Mutations in a minibinder designed against translation initiation factor IF-1

The binder covered a surface of IF-1 made up of an acidic stretch near the amino terminus, several largely nonpolar strand residues and the neighbouring loops. It addressed this surface with side chains from three helices and a loop. Every structure and every effect on binding described here was computed by prediction, and none was measured.

Target sequence: MAKEDNIEMQGTILETLPNTMFRVELENGHVVIAHISGKMRKNYIRILTGDKVTVQLTPYDLTKGRIVFRAR

Starting binder sequence: MSEKERRRARAIKLGRRAAEIVGVKLENERELRILGLMILAHFRKEDNSEEEFIKKIKFILEIFLGKKIVDKIPEEKFKEAYKVMKEAVAQ

Here is the predicted structure of the unmutated complex.
Amino acid sequence: MAKEDNIEMQGTILETLPNTMFRVELENGHVVIAHISGKMRKNYIRILTGDKVTVQLTPYDLTKGRIVFRAR
Amino acid sequence: MSEKERRRARAIKLGRRAAEIVGVKLENERELRILGLMILAHFRKEDNSEEEFIKKIKFILEIFLGKKIVDKIPEEKFKEAYKVMKEAVAQ
């Protein structure tokens, strides 16, 4: 999947969900369900409610996102 | 022209046409391509309804233009975009 087709947005973690998923409020007010990236999982990055994150979306499935960066 | 290049060009054309119908300007080819890719993907899904199309196009345009701009667009423009895009994708 081509990186240039990804939409990156800032968001805030609203809720942790099972299976390393998270409910995220994006900067435009929309709420999506996102998984952490495999790289973040392999590095044991912990994500908590209130954390600021970068979420990648694709035009192919706007219902799901991928968290690729955590800012504190 | 490669198949990848043809798909990207088609996506840009569809995105530009959809933006024109709803009355917004997206001058960035990346934004036009992203919009067009969503349109192409939509008509391949099981739920390819008008209602789902309008939700998706509004979502993408809100990302690029902001909610205030998108909220001012008459609903009939989104319905027109659906009809035109449905025919265009079928070709």

In the starting model, Arg8 on binder helix 1 formed a salt bridge with target Glu4. On helix 2, Arg30 hydrogen bonded to the backbone of target Glu4 and Asn6, Arg33 paired with Asp5, and Ile34, Leu37 and Ala41 lay along target Asp5, Ile7, Pro59 and Tyr60. On helix 3, Phe59 rested against target Leu26, His30, Leu57 and Leu62. Mutations below are all in the binder, and each candidate was built on and compared with the current lead, initially the starting design.

The first candidate, Arg30 to Gln with Phe59 to Tyr, was predicted to destabilize the complex greatly. It could not be placed reliably on the target, so its contacts were unknown. The shorter Gln may have failed to reach the target backbone, or the Tyr hydroxyl may have suited the leucine-rich patch poorly.

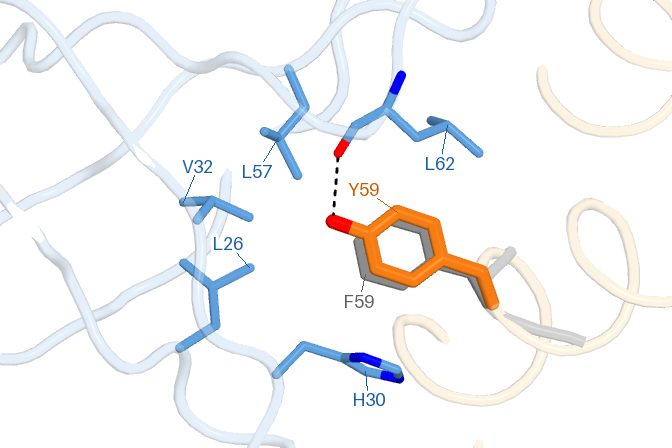
Phe59 to Tyr near target Leu26, His30, Leu57 and Leu62, with the old side chain in gray, the new one in orange and target residues in blue. In every panel, a dashed line is a polar contact in that particular model; some don't hold up in repeat predictions, and the text doesn't count them.

Predicted binding under Glu52 to Leu with Ile63 to Ser was improved. Both positions lie on helix 3, and residue 52 made no lasting target contact in either form. Ile63 had touched target Ile7 and Met9, whereas Ser kept only Met9, and binder Arg8 gained a salt bridge with Asp5. These contacts did not clearly explain the gain or assign it to either mutation. This candidate became the current lead.

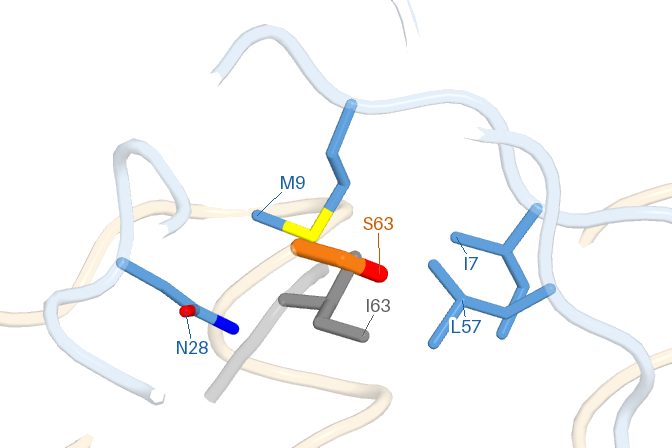
Ile63 to Ser beside target Ile7 and Met9.

What Ala41 to Arg did to modelled binding was reduce it. Both side chains touched target Tyr60, but binder Arg8 and Leu37 lost their contacts with Asp5. The long side chain may have displaced helix 2 from a surface that Ala allowed it to approach closely. Ala41 was retained.

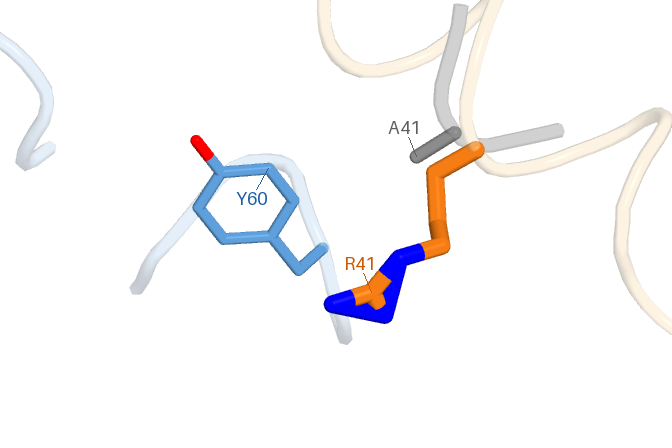
Ala41 to Arg beside target Tyr60.

Phe59 to Thr left the predicted stability of the complex about unchanged. Thr gave up target Leu26 and Leu57, kept Leu62 and hydrogen bonded to Asn28 and His30. Binder Glu62 also bonded to Asn28, Lys55 reached His30 and Ser63 shifted from Met9 to Ile7, while the Arg8 bridge to Asp5 was lost. New polar contacts apparently offset the missing ring, but the mutation was not carried forward.

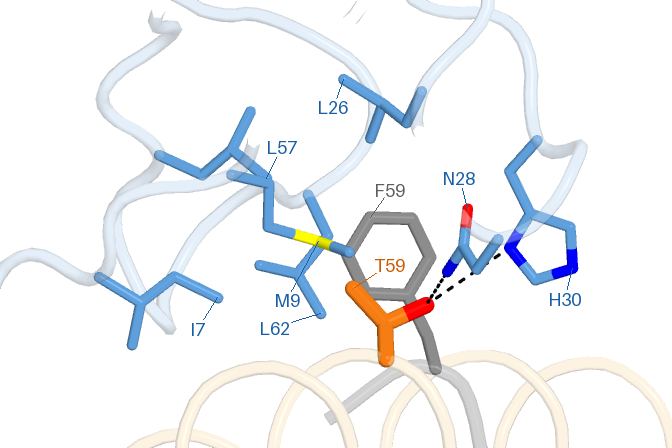
Phe59 to Thr among target Leu26, Asn28, His30, Leu57 and Leu62.

With Leu37 to Ala and Ala41 to Met, binding was expected to be impaired. Leu37 had covered target Asp5 and Pro59, but Ala touched only Tyr60, which Met41 also contacted. Binder Arg8 lost its bridges to Glu4 and Asp5. Moving bulk along helix 2 seemed to loosen the hold on the acidic stretch, and the pair was dropped.

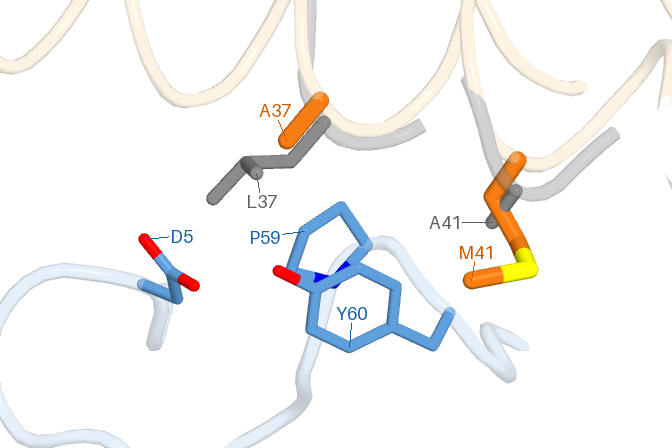
Leu37 to Ala and Ala41 to Met near target Asp5, Pro59 and Tyr60.

The variant combining Arg8 to Trp and Met38 to Tyr sharply reduced predicted binding. In the current lead, Arg8 paired with target Glu4 and Asp5, and Met38 on helix 2 touched Pro59. The variant had no dependable binding arrangement. Either large ring might have crowded the interface, and neither was kept.

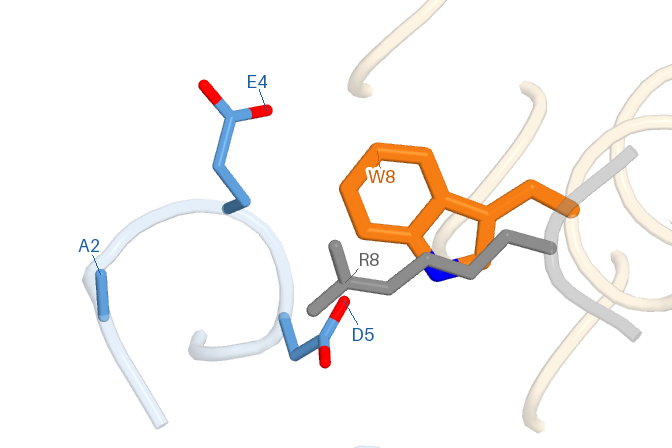
Arg8 to Trp near target Ala2, Glu4 and Asp5.

Lys4 to Arg with Phe59 to Ser was computed to destabilize the complex severely. Its position on the target was too uncertain to yield contacts. Lys4 on helix 1 had made no persistent contact, so loss of the Phe59 ring was the likelier cause, although the tolerance of Thr there argued for caution. The current lead stood.

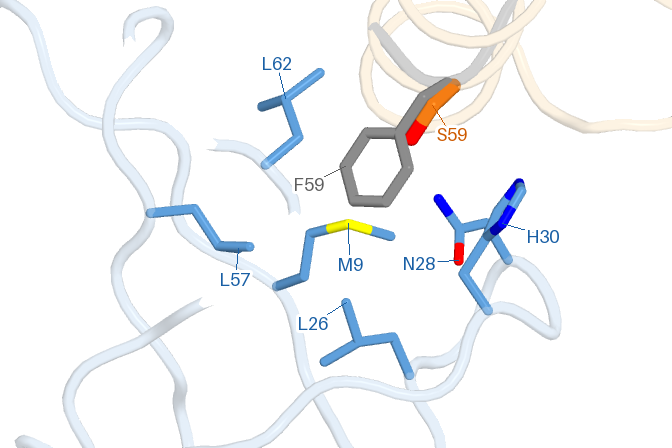
Phe59 to Ser, overlaid on the earlier design's pose, near target Leu26, His30, Leu57 and Leu62.

Modelled binding under Arg30 to Val with Ile34 to Val was impaired. Val30 lay against target Ala2, Lys3 and Glu4, but its side chain could not supply the hydrogen bonds that Arg had made to the backbone of Glu4 and Asn6. Val34 kept the Ile contacts with Asp5 and Ile7 and added Pro59. The pair was not adopted.

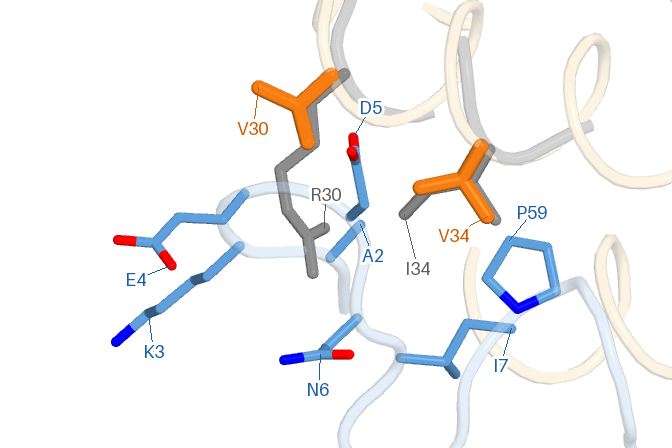
Arg30 to Val and Ile34 to Val near target Glu4, Asp5, Asn6, Ile7 and Pro59.

Ile34 to Val alone did essentially nothing to predicted binding. Val again touched target Asp5, Ile7 and Pro59, while binder Arg8 lost its bridge to Asp5. Either branched nonpolar residue thus appeared to fit, which implicated the loss of Arg30 in the preceding result. Ile34 stayed in place.

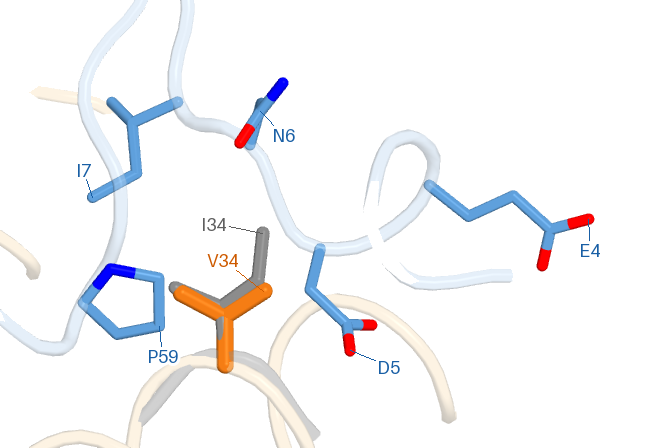
Ile34 to Val beside target Asp5, Ile7 and Pro59.

Arg8 to Tyr with Glu62 to Phe was predicted to stabilize the complex. Tyr8 replaced the salt bridges to target Glu4 and Asp5 by lying against Asp5 and hydrogen bonding to it, and binder Lys4 took up Glu4. On helix 3, Phe62 exchanged a hydrogen bond to His30 for contact with Met9, Glu27 and Asn28. Binder Phe59 and Phe64 reached Ile7, and Ser63 left Met9. Broader nonpolar coverage may have helped, as may removal of a negative charge near Glu27, but the mutations were not tested separately. Both entered the current lead.

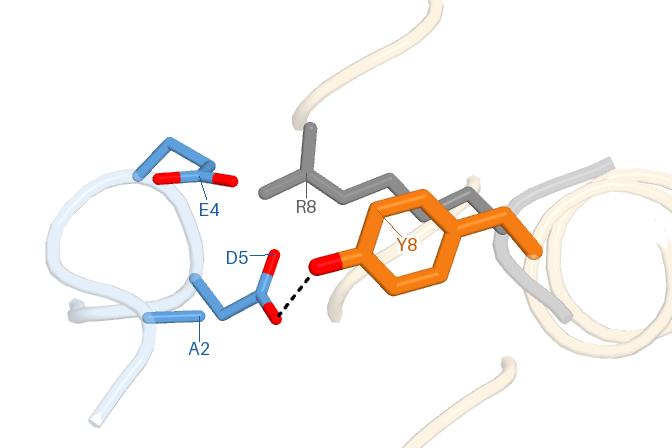
Arg8 to Tyr near target Ala2, Glu4 and Asp5.

Under Phe59 to Ala, computed binding was impaired. The ring now spanned target Ile7, Met9, Leu26, His30, Leu57 and Leu62, whereas Ala only grazed Ile7, Met9, Asn28 and Leu62. Binder Lys55 reached His30, but the Lys4 bridge and the nonpolar contact of Tyr8 with Asp5 were lost. Ala presumably left the patch underfilled without offering the hydrogen bonds of Thr, and Phe was retained.

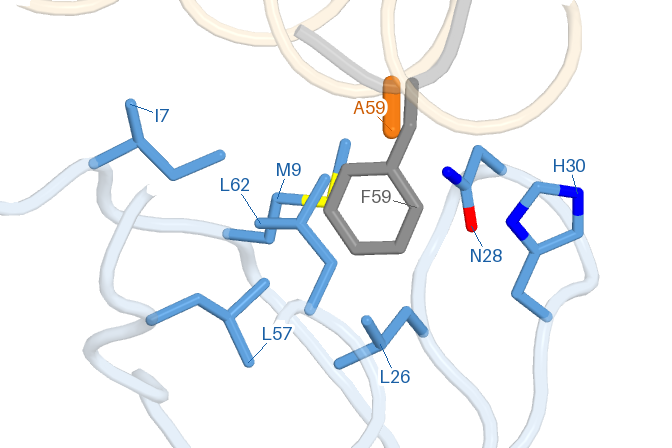
Phe59 to Ala among target Ile7, Met9, Leu26, His30, Leu57 and Leu62.

What Lys55 to Val did to predicted binding was improve it. Lys55 on helix 3 had no stable partner, and Val only brushed target His30. Binder Ile60 gained contact with Ile7, while Lys4 lost its bridge to Glu4. A subtle reseating of the helix was possible, but such small changes did not establish a cause. The candidate became the current lead.

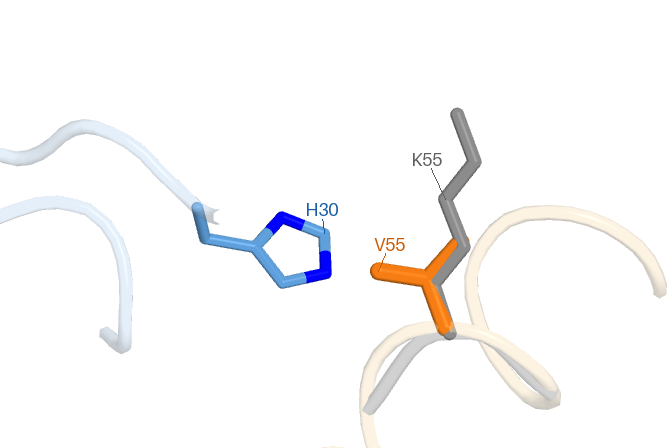
Lys55 to Val near target His30.

Ile34 to Arg with Lys45 to Val was modelled as strongly destabilizing. No trustworthy placement on the target emerged. Arg put a long, charged side chain where Ile had nestled against target Asp5, Ile7 and Pro59, and Val removed the loop side chain at the hydrogen bond to the Tyr60 backbone. Either could have been responsible, and both were discarded.

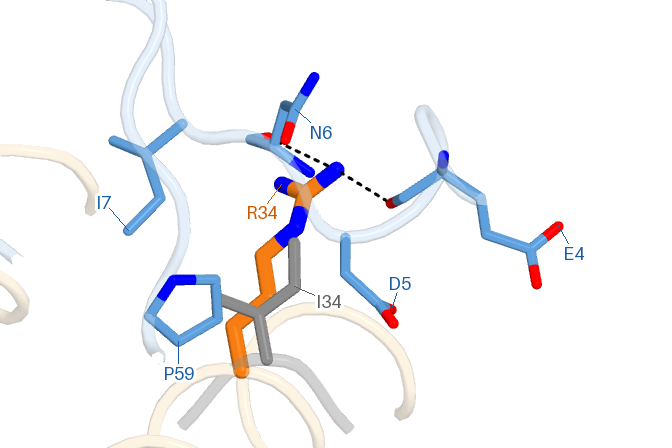
Ile34 to Arg near target Asp5, Ile7 and Pro59.

Expected binding under Tyr8 to Pro with Phe59 to Lys was greatly impaired. Here too the binding arrangement was unresolved. Pro removed the ring that had engaged target Asp5 and could have distorted helix 1, while Lys brought a charge to the largely nonpolar patch around Leu26 and Leu57. The current lead was unchanged.

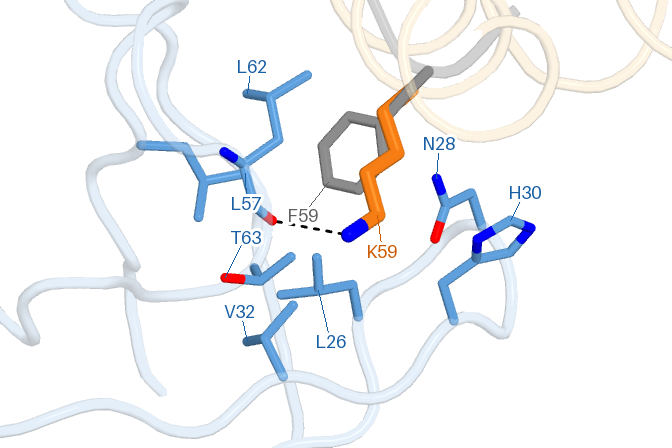
Phe59 to Lys near target Leu26, His30, Leu57 and Leu62.

The variant carrying Leu37 to Tyr and Lys56 to Pro reduced predicted binding by a wide margin. Tyr37 kept the Leu contacts with target Asp5, Pro59 and Tyr60, but Pro56 barely reached Leu62, on which Lys had rested. Binder Arg33 gained a bridge to Glu4 and Ile60 met Pro59. However, the Tyr8 and Lys45 hydrogen bonds and the Met38 contact with Pro59 disappeared. Added bulk on helix 2 or proline within helix 3 may have shifted the interface, and neither was kept.

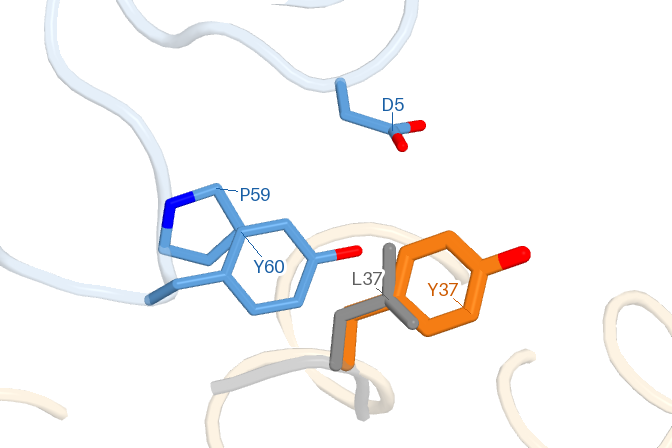
Leu37 to Tyr beside target Asp5, Pro59 and Tyr60.

Ala41 to Leu with Val55 to Ala was predicted to destabilize the complex markedly. Leu41 still touched target Tyr60, but binder Leu37 no longer did. Ala55 lost the light contact with His30, and binder Ile60 left Ile7. The result fitted a preference for a small residue at position 41, although the loss of Val55 may have contributed. The pair was set aside.

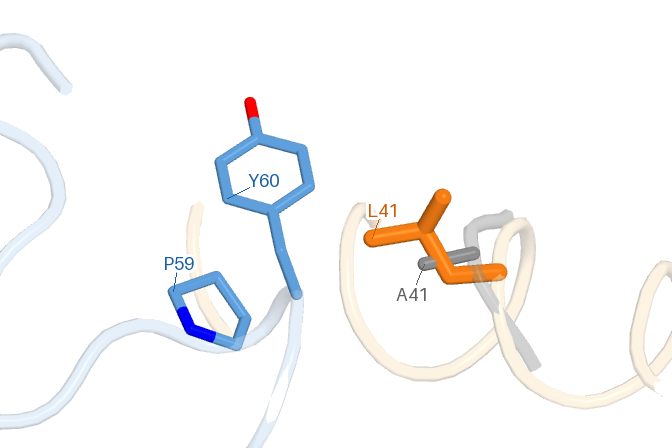
Ala41 to Leu near target Pro59 and Tyr60.

Computed binding under Phe59 to Tyr alone was severely impaired. Tyr kept all the target contacts of Phe and added a hydrogen bond to the backbone of Leu62, so the contacts did not explain the loss. The hydroxyl may have been costly to bury at the tip of a snugly fitted ring. This mutation might also have sufficed to account for the first candidate's outcome. Phe59 remained.

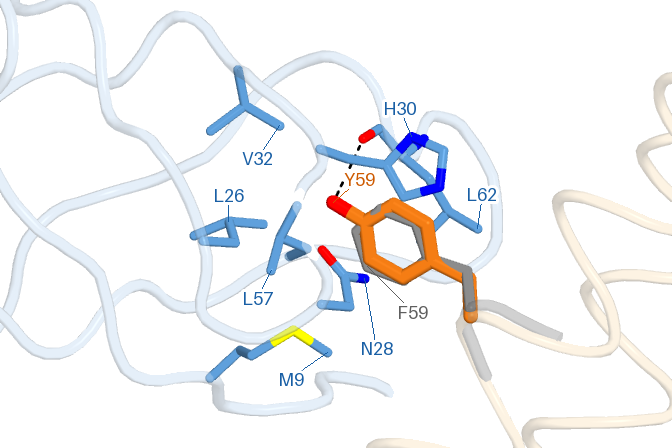
Phe59 to Tyr among target Met9, Leu26, His30, Leu57 and Leu62.

Phe59 to Met with Ser63 to Gly greatly reduced modelled binding. Met held only target His30 and Leu62, giving up Ile7, Met9, Leu26 and Leu57. Gly63 lost the Ser contact with Ile7, although binder Val55 settled closer to His30. Incomplete filling of the patch and a more flexible helix 3 were both plausible causes, and the candidate was not adopted.

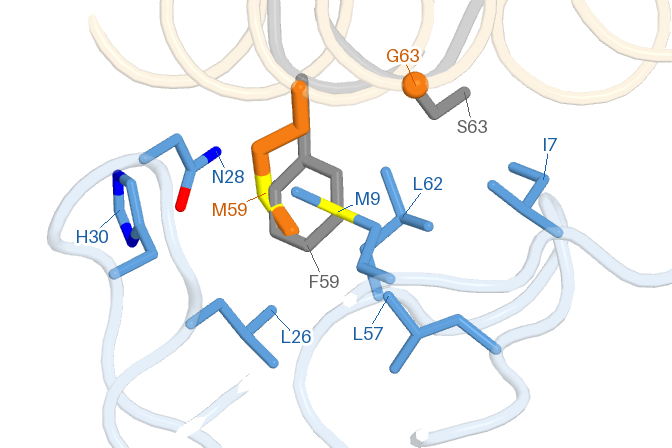
Phe59 to Met and Ser63 to Gly near target Ile7, Met9, Leu26, His30, Leu57 and Leu62.

The best design overall was the lead obtained with Lys55 to Val, which also carried Arg8 to Tyr, Glu52 to Leu, Glu62 to Phe and Ile63 to Ser. Its interface was modelled with confidence, and its predicted binding was far better than that of the starting design.

Final binder sequence: MSEKERRYARAIKLGRRAAEIVGVKLENERELRILGLMILAHFRKEDNSEELFIVKIKFILFSFLGKKIVDKIPEEKFKEAYKVMKEAVAQ

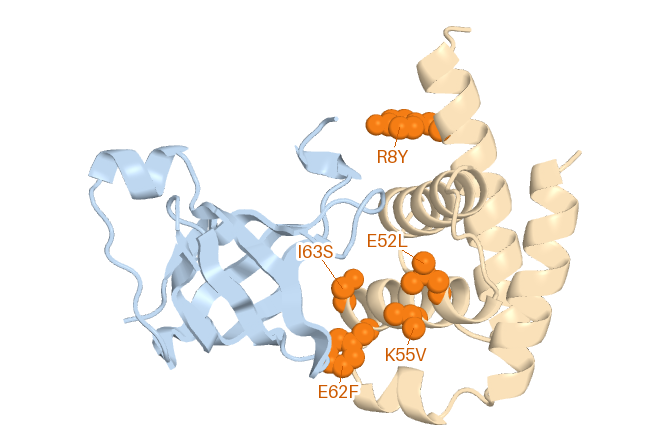
The whole final complex, with the target in pale blue, the binder in pale orange and side chains that differ from the start as orange spheres.

Taken together, the predictions favored Phe at binder position 59, covering the patch around target Ile7, Met9, Leu26, Leu57 and Leu62. Thr was tolerated in an earlier lead, but Ala and Tyr were unfavorable. Around it they favored Phe62 against target Met9, Glu27 and Asn28, Ser63 beside Ile7 and Val55 near His30, with only the Val55 gain isolated. At the acidic stretch, the preferred design used Arg30 to bond to the target backbone, and Arg33 and Tyr8 to engage Asp5. Along target Ile7, Pro59 and Tyr60, it used a branched nonpolar residue at 34, Leu at 37 and a small Ala at 41, with Lys45 bonding to the Tyr60 backbone. The predictions argued against enlarging residue 41 or giving up the Arg30 hydrogen bonds and, from paired mutations only, against charge at 34 or 59 and proline or glycine in the contacting helices.